Mutating a minibinder against a putative zinc-binding protein

The target is a putative zinc-binding protein from Colwelliaceae.

Target sequence: MKNNKPLVFSCSGCSHLATMANDIALTLDSDGIAEMSCISWLMAASDEKIKAKCLGRKVILIEGCGDSCSQDCLIKAGVNIDAHFNISDLGFIARSASDGSLQENSIAMAHVYAELSRLGLSTT

Starting binder sequence: PNAAEILASATNAIEFMLGPGTPKALRVIEEARRMLERFVREGLSDAQSWSLARIRVPRMIVKALN

Modelled complex:
Amino acid sequence: MKNNKPLVFSCSGCSHLATMANDIALTLDSDGIAEMSCISWLMAASDEKIKAKCLGRKVILIEGCGDSCSQDCLIKAGVNIDAHFNISDLGFIARSASDGSLQENSIAMAHVYAELSRLGLSTT
Amino acid sequence: PNAAEILASATNAIEFMLGPGTPKALRVIEEARRMLERFVREGLSDAQSWSLARIRVPRMIVKALN
């Protein structure tokens, strides 16, 4: 049986916001809601491999910073984004990666999960 | 952060999201405490424990909200 769950990408920046984005993507993968894939793979892969990976699948992007560089990578690769989250939009102040907050992570993760449910992209 | 600091941070986050003293918050706090006891028993470093808690505590909270 073919896997139809969404693909999720996260940004690979150095701030705690980027760490939060990555943690959420990992959790979505662990919960079976999405399959996590790498921006670096996307940038190295052939157009044929990208098409095969994305065929028939929704795409989730979770970014930590407001620069939208990961969005640009997906657009350049010809990948449509079906749900786009920027953690900085939640009003968190960017700090070093080691300054993570369980409260901020919980707020961000709950937001992403609720929005994916609203969009019909998560199956319980 | 060491295990005690991680538990304090987890407790604060759980109470913020689920309400101080609620049955859900108390249950999730106990779940987090047991998780951290397991990490210590298994010999995880503080850094390893923090990395896991950063993912697992928010997940516990989200699960409880649903």

All structures and binding effects described here are computed predictions, not measurements.

Q: Should the binder mutation I55→K be considered a downgrade from the starting design?

A: No, it is a predicted upgrade. In the binder's third helix, I55 rests against target D23; lysine keeps that contact and also reaches target L26. A long, positive side chain plausibly suits this partly acidic spot, although no salt bridge is modelled. The variant becomes the template, the best design so far, on which the next step builds.

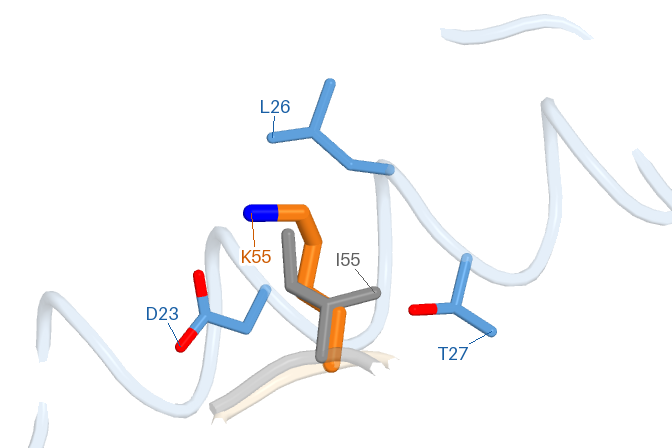
I55→K beside target D23, L26 and T27, with the old side chain gray, the new one orange and target residues blue. Here and below, any dashes link polar atoms that lie close in one sampled model; the description keeps to bonds found in a majority of the models.

Q: Which direction does binding move with A13→F/M17→I/A53→E/V62→I?

A: Sharply downward, by prediction, so the template stays. In its first helix, A13 meets target L102 and Q103, and M17 meets target S106 and I107. In the third, A53 grazes target L102, and V62 lies against target M109, A110 and Y113. The variant cannot be placed reliably. Crowding by F13 is plausible, but no mutation is isolated.

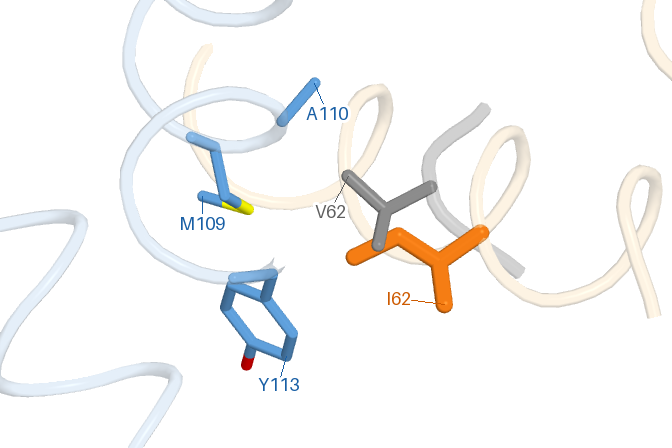
V62→I near target M109, A110 and Y113, with the variant laid onto the template's pose.

Q: Summarise the binding consequence of W50→D/R54→Y.

A: Greatly reduced predicted binding. In the third helix, W50 covers target G100 and L102, which aspartate fails to do. Binder R54 touches target T19, forms a salt bridge with target D23 and makes a backbone hydrogen bond to target N105. Tyrosine keeps the hydrogen bond but shifts toward target G100, S101 and L102. Binder S9 and K55 lose their contacts too, while P58 gains one with target L102. Lost aromatic cover and lost charge pairing may both contribute.

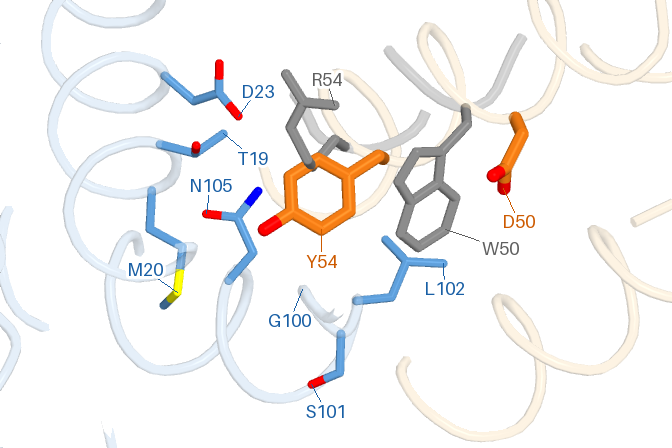
W50→D/R54→Y with target residues including T19, D23, G100, L102 and N105.

Q: Is F16→Y a downgrade from the template?

A: No, it is modelled as essentially a lateral move. Either ring at this first-helix position lies against target Q103 and I107, so the added hydroxyl seems to offer little. The template keeps F16.

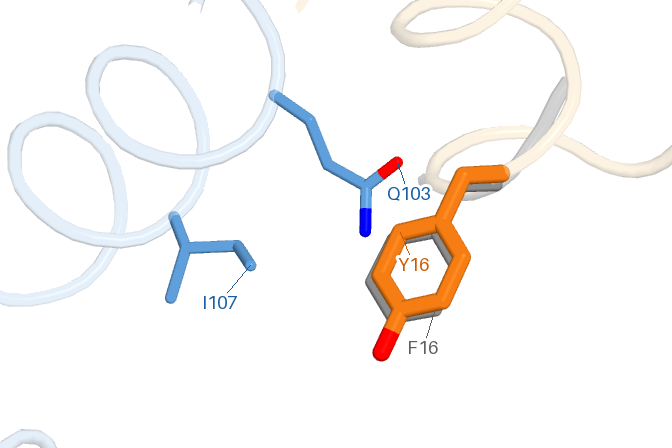
F16→Y beside target Q103 and I107.

Q: Which way does binding move with S9→D/S49→K?

A: Upward, in the prediction. In the first helix, S9 simply touches target L102; aspartate keeps that contact and adds a hydrogen bond to its backbone. A carboxylate is a good acceptor for a backbone NH near the start of a helix. Binder position 49, in the third helix, has no lasting target contact before or after, so D9 is the likelier contributor, though it is not tested alone. Both mutations enter the template.

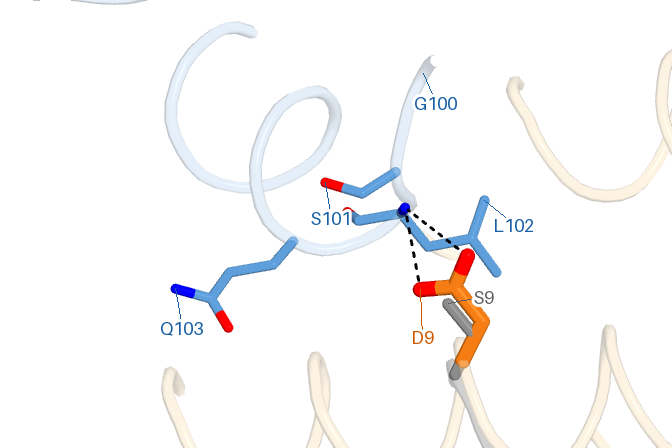
S9→D beside target G100, S101, L102 and Q103.

Q: Summarise what A47→E/Q48→E does to binding.

A: Predicted binding is essentially unaltered. Neither third-helix position engages the target before or after, so the new charges apparently find no partner there. The template is unchanged.

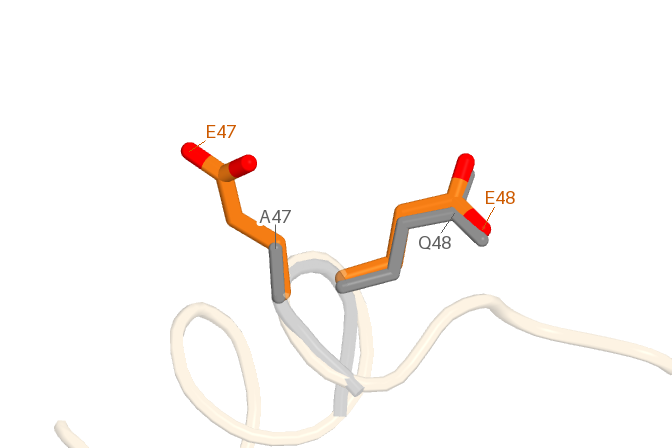
A47→E/Q48→E, with no target residue close enough to draw.

Q: Should A13→E/R54→E count as a downgrade?

A: Yes, a large predicted one, with no dependable bound arrangement. Judging from the template, E54 would replace the salt bridge to target D23 with repulsion, while E13 would force a larger, charged group against target L102 and Q103. Either could be responsible.

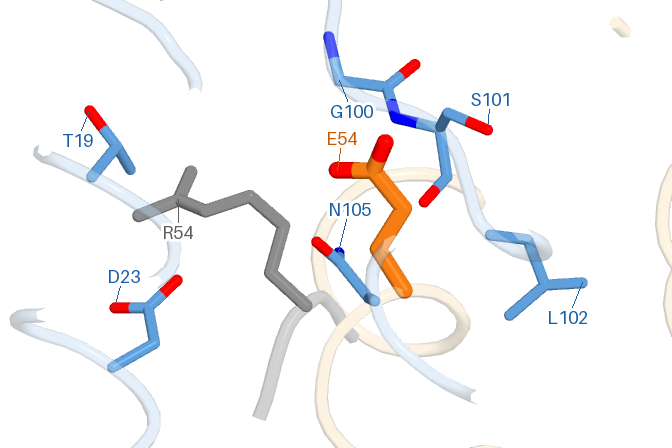
R54→E with target residues including T19, D23 and N105.

Q: In which direction does R59→E move binding?

A: Downward, as computed. In the third helix, R59 contacts target T27 and forms a salt bridge with target D31. Glutamate still touches the threonine but sets a negative charge beside the aspartate. Exchanging attraction for repulsion probably explains the loss, and R59 stays.

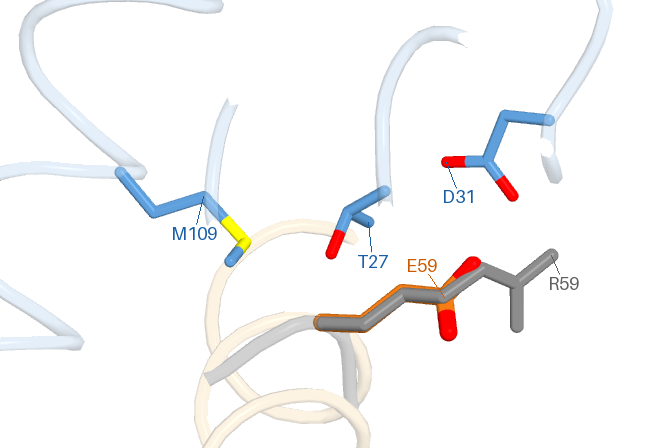
R59→E beside target T27, D31 and M109.

Q: Summarise the consequence of Q48→E alone.

A: Essentially unaltered binding is expected. As in the earlier pair, neither glutamine nor glutamate holds a contact with the target, and the mutation is not kept.

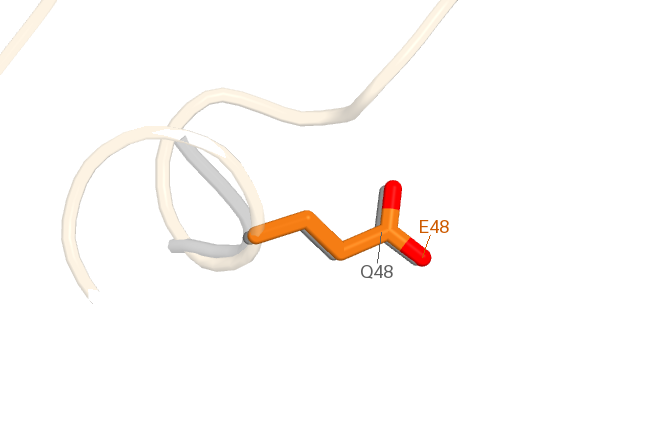
Q48→E, with no target residue near enough to show.

Q: Is A10→E/N12→S/P58→F/K63→M a downgrade from the template?

A: Yes, a severe one by prediction. In the first helix, A10 and N12 only brush target L102 and Q103, respectively. In the third, P58 nestles against target N105, S106 and M109, and K63 forms a salt bridge with target D31. The variant has no trustworthy placement. Phenylalanine may be too large for the proline's site, but the other mutations cloud that reading.

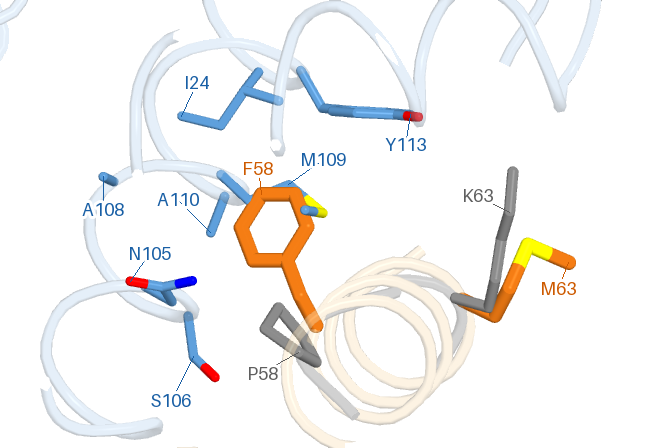
P58→F/K63→M laid onto the template's pose, with target residues including N105, S106, M109 and Y113.

Q: Where does binding go with R54→Q/R59→T/K63→P/N66→M?

A: Steeply downward, in the model. Binder Q54 keeps the backbone hydrogen bond to target N105 and touches target L102, but the salt bridge to target D23 disappears. So do both bridges to target D31: binder T59 meets target M109 instead, and P63 has no steady partner. Binder K55 also loses target L26, while the terminal loop residue 66 merely trades glancing contacts. Lost charge pairing is a likely cause, and proline may also disturb the helix.

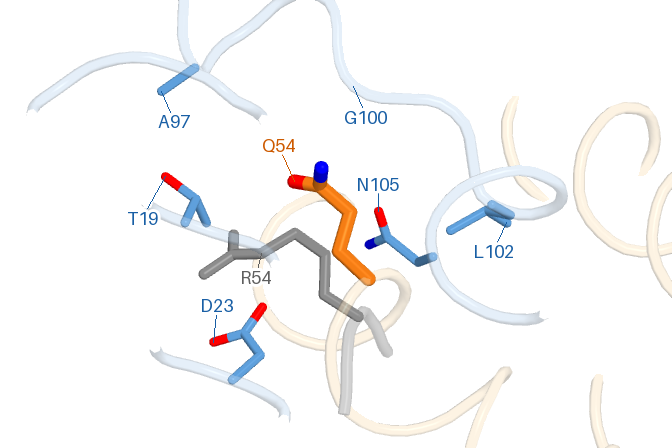
R54→Q with target residues including D23, L102 and N105.

Q: Summarise the binding consequence of A13→T/V57→I/K63→R/L65→Q.

A: Much reduced predicted binding. Binder position 13 still meets target L102 and Q103; in the third helix, 57 still touches target L102 and 65 still skims target A110. However, R63 lacks lysine's salt bridge to target D31, and binder D9 loses its hydrogen bond. Extra bulk around target L102 may disturb the fit, but the contacts do not clearly explain so large a drop.

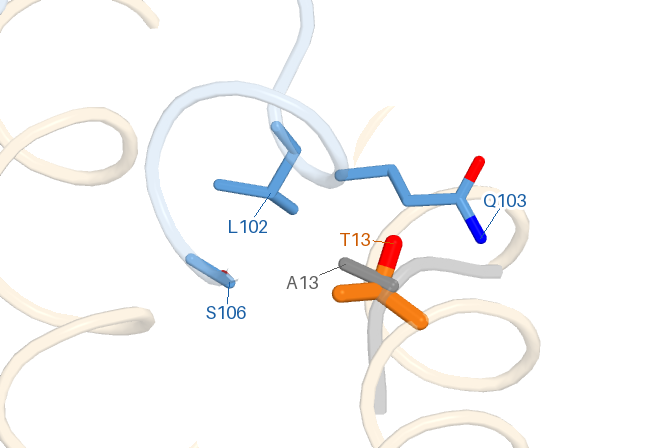
A13→T beside target L102, Q103 and S106.

Q: Should A10→L be considered a downgrade?

A: Yes, a predicted downgrade. Leucine, like alanine, only grazes target L102, and binder W50 even gains a contact with target S101. The contacts leave this result unexplained, and the template keeps A10.

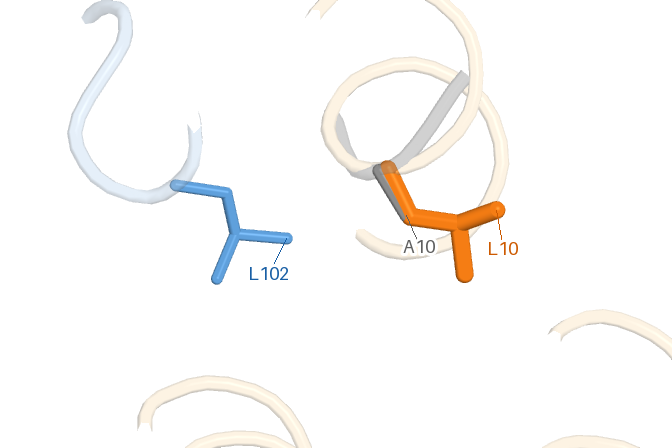
A10→L near target L102.

Q: Which direction does binding take with P58→L/I61→T?

A: Far downward, by prediction, and the variant cannot be positioned with confidence. Leucine may overfill the proline's place against target N105, S106 and M109. Binder I61, also in the third helix, has only marginal contact with target S106, though its replacement could still matter to the fold.

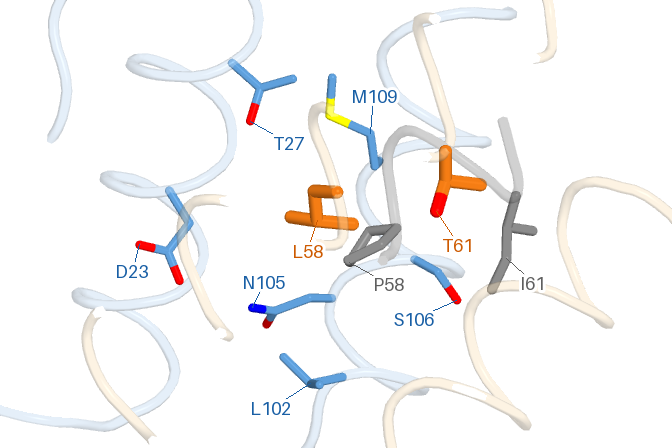
P58→L/I61→T with target residues including N105, S106 and M109.

Q: Summarise the effect of R54→L/K55→R on binding.

A: Reduced binding is predicted. Binder L54 retains the backbone hydrogen bond to target N105, but leaves target T19 and D23 for G100, S101 and L102, giving up the salt bridge. Arginine at 55 touches target D23 and L26 just as lysine does, without replacing that bridge, and binder D9 loses its hydrogen bond to target L102. The two mutations are not tested apart, but a positive charge at 55 appears to be no substitute for one at 54. Neither is kept.

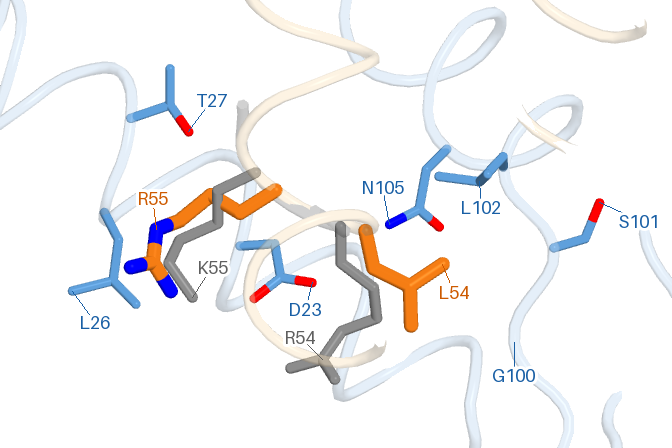
R54→L/K55→R with target residues including D23, L26, L102 and N105.

Q: Should P58→D be considered a downgrade from the template?

A: Yes, a large downgrade in the model, with no reliable complex. This step isolates position 58, where aspartate would bring a charge into close quarters with target N105, S106 and M109. Together with the phenylalanine and leucine variants, it suggests that the site needs something compact and uncharged, or proline's particular backbone shape. The template keeps P58.

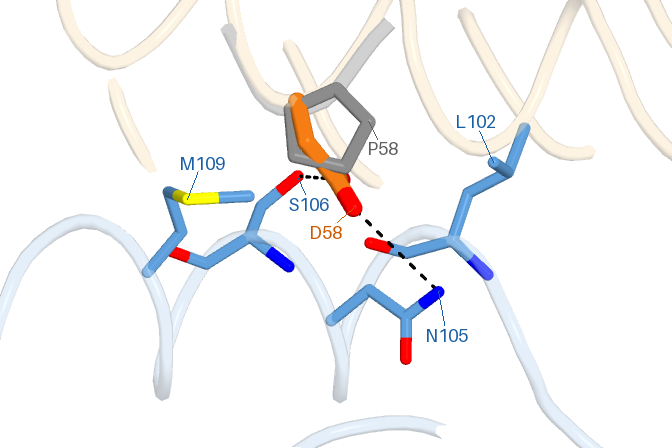
P58→D with target L102, N105, S106 and M109.

Q: Which direction does binding move with K55→Y?

A: Downward, as computed, so K55 stays. Lysine touches both target D23 and L26, whereas tyrosine keeps only the aspartate, as the original isoleucine does. Both uncharged residues fare worse than lysine, which suggests that its flexible reach, its positive charge or both are useful here.

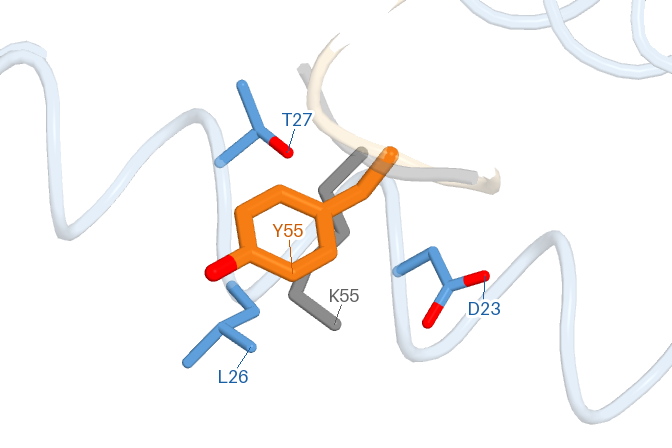
K55→Y beside target D23, L26 and T27.

Q: Summarise the binding consequence of A4→D/A47→E/S51→A/K63→T.

A: Enhanced predicted binding, and all four mutations enter the template. Binder position 4, in the first helix, and positions 47 and 51, in the third, have no lasting target contact before or after. Threonine at 63 gives up lysine's salt bridge to target D31, while binder R59 keeps its own bridge and gains contacts with target M109 and Y113. The improvement may come from that better-seated arginine or from effects within the binder, since alanine favors a helix more than serine does. No single mutation can take the credit.

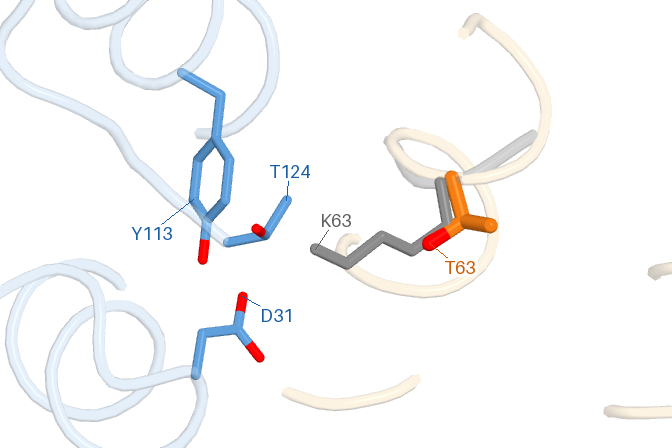
K63→T with target D31, Y113 and T124.

This last template is the best design overall, carrying A4→D/S9→D/A47→E/S49→K/S51→A/I55→K/K63→T. It is predicted to bind far better than the starting design, and its interface is modelled with confidence.

Final binder sequence: PNADEILADATNAIEFMLGPGTPKALRVIEEARRMLERFVREGLSDEQKWALARKRVPRMIVTALN

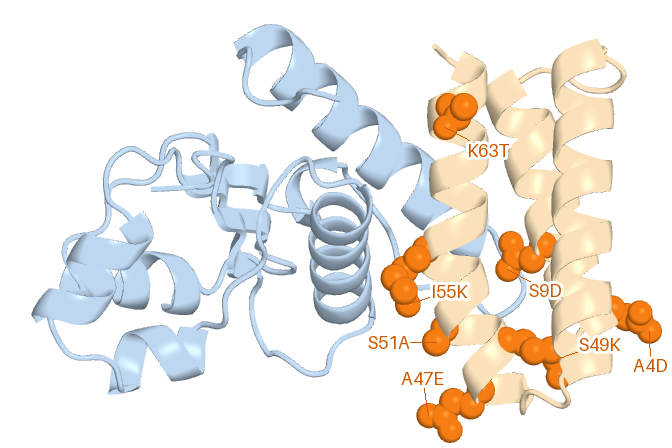
The whole final complex, with the target pale blue, the binder pale orange and side chains that differ from the start as orange spheres.

The predictions favor a binder whose third helix presents long, positive side chains to the target's acidic residues. Binder R54 pairs with target D23, K55 lies against target D23 and L26, and R59 pairs with target D31. Every variant that removes one of these charges fares worse, although position 54 is never changed alone. The second bridge to target D31, from binder K63, appears dispensable.

They also favor a close fit around target L102 and along its helix. Binder A13, W50 and V57 surround that leucine, and in the final model binder D9 hydrogen-bonds to its backbone and to target S101. Further along, either phenylalanine or tyrosine at binder position 16 joins M17 against target I107, binder P58 sits against target N105, S106 and M109, and binder V62 meets target M109, A110 and Y113.

The predictions argue against acidic residues facing target D23 or D31, against replacing binder P58, and against enlarging binder A10 or, less certainly, A13. Added negative charge is tolerated at binder positions 47 and 48, which make no steady contact with the target.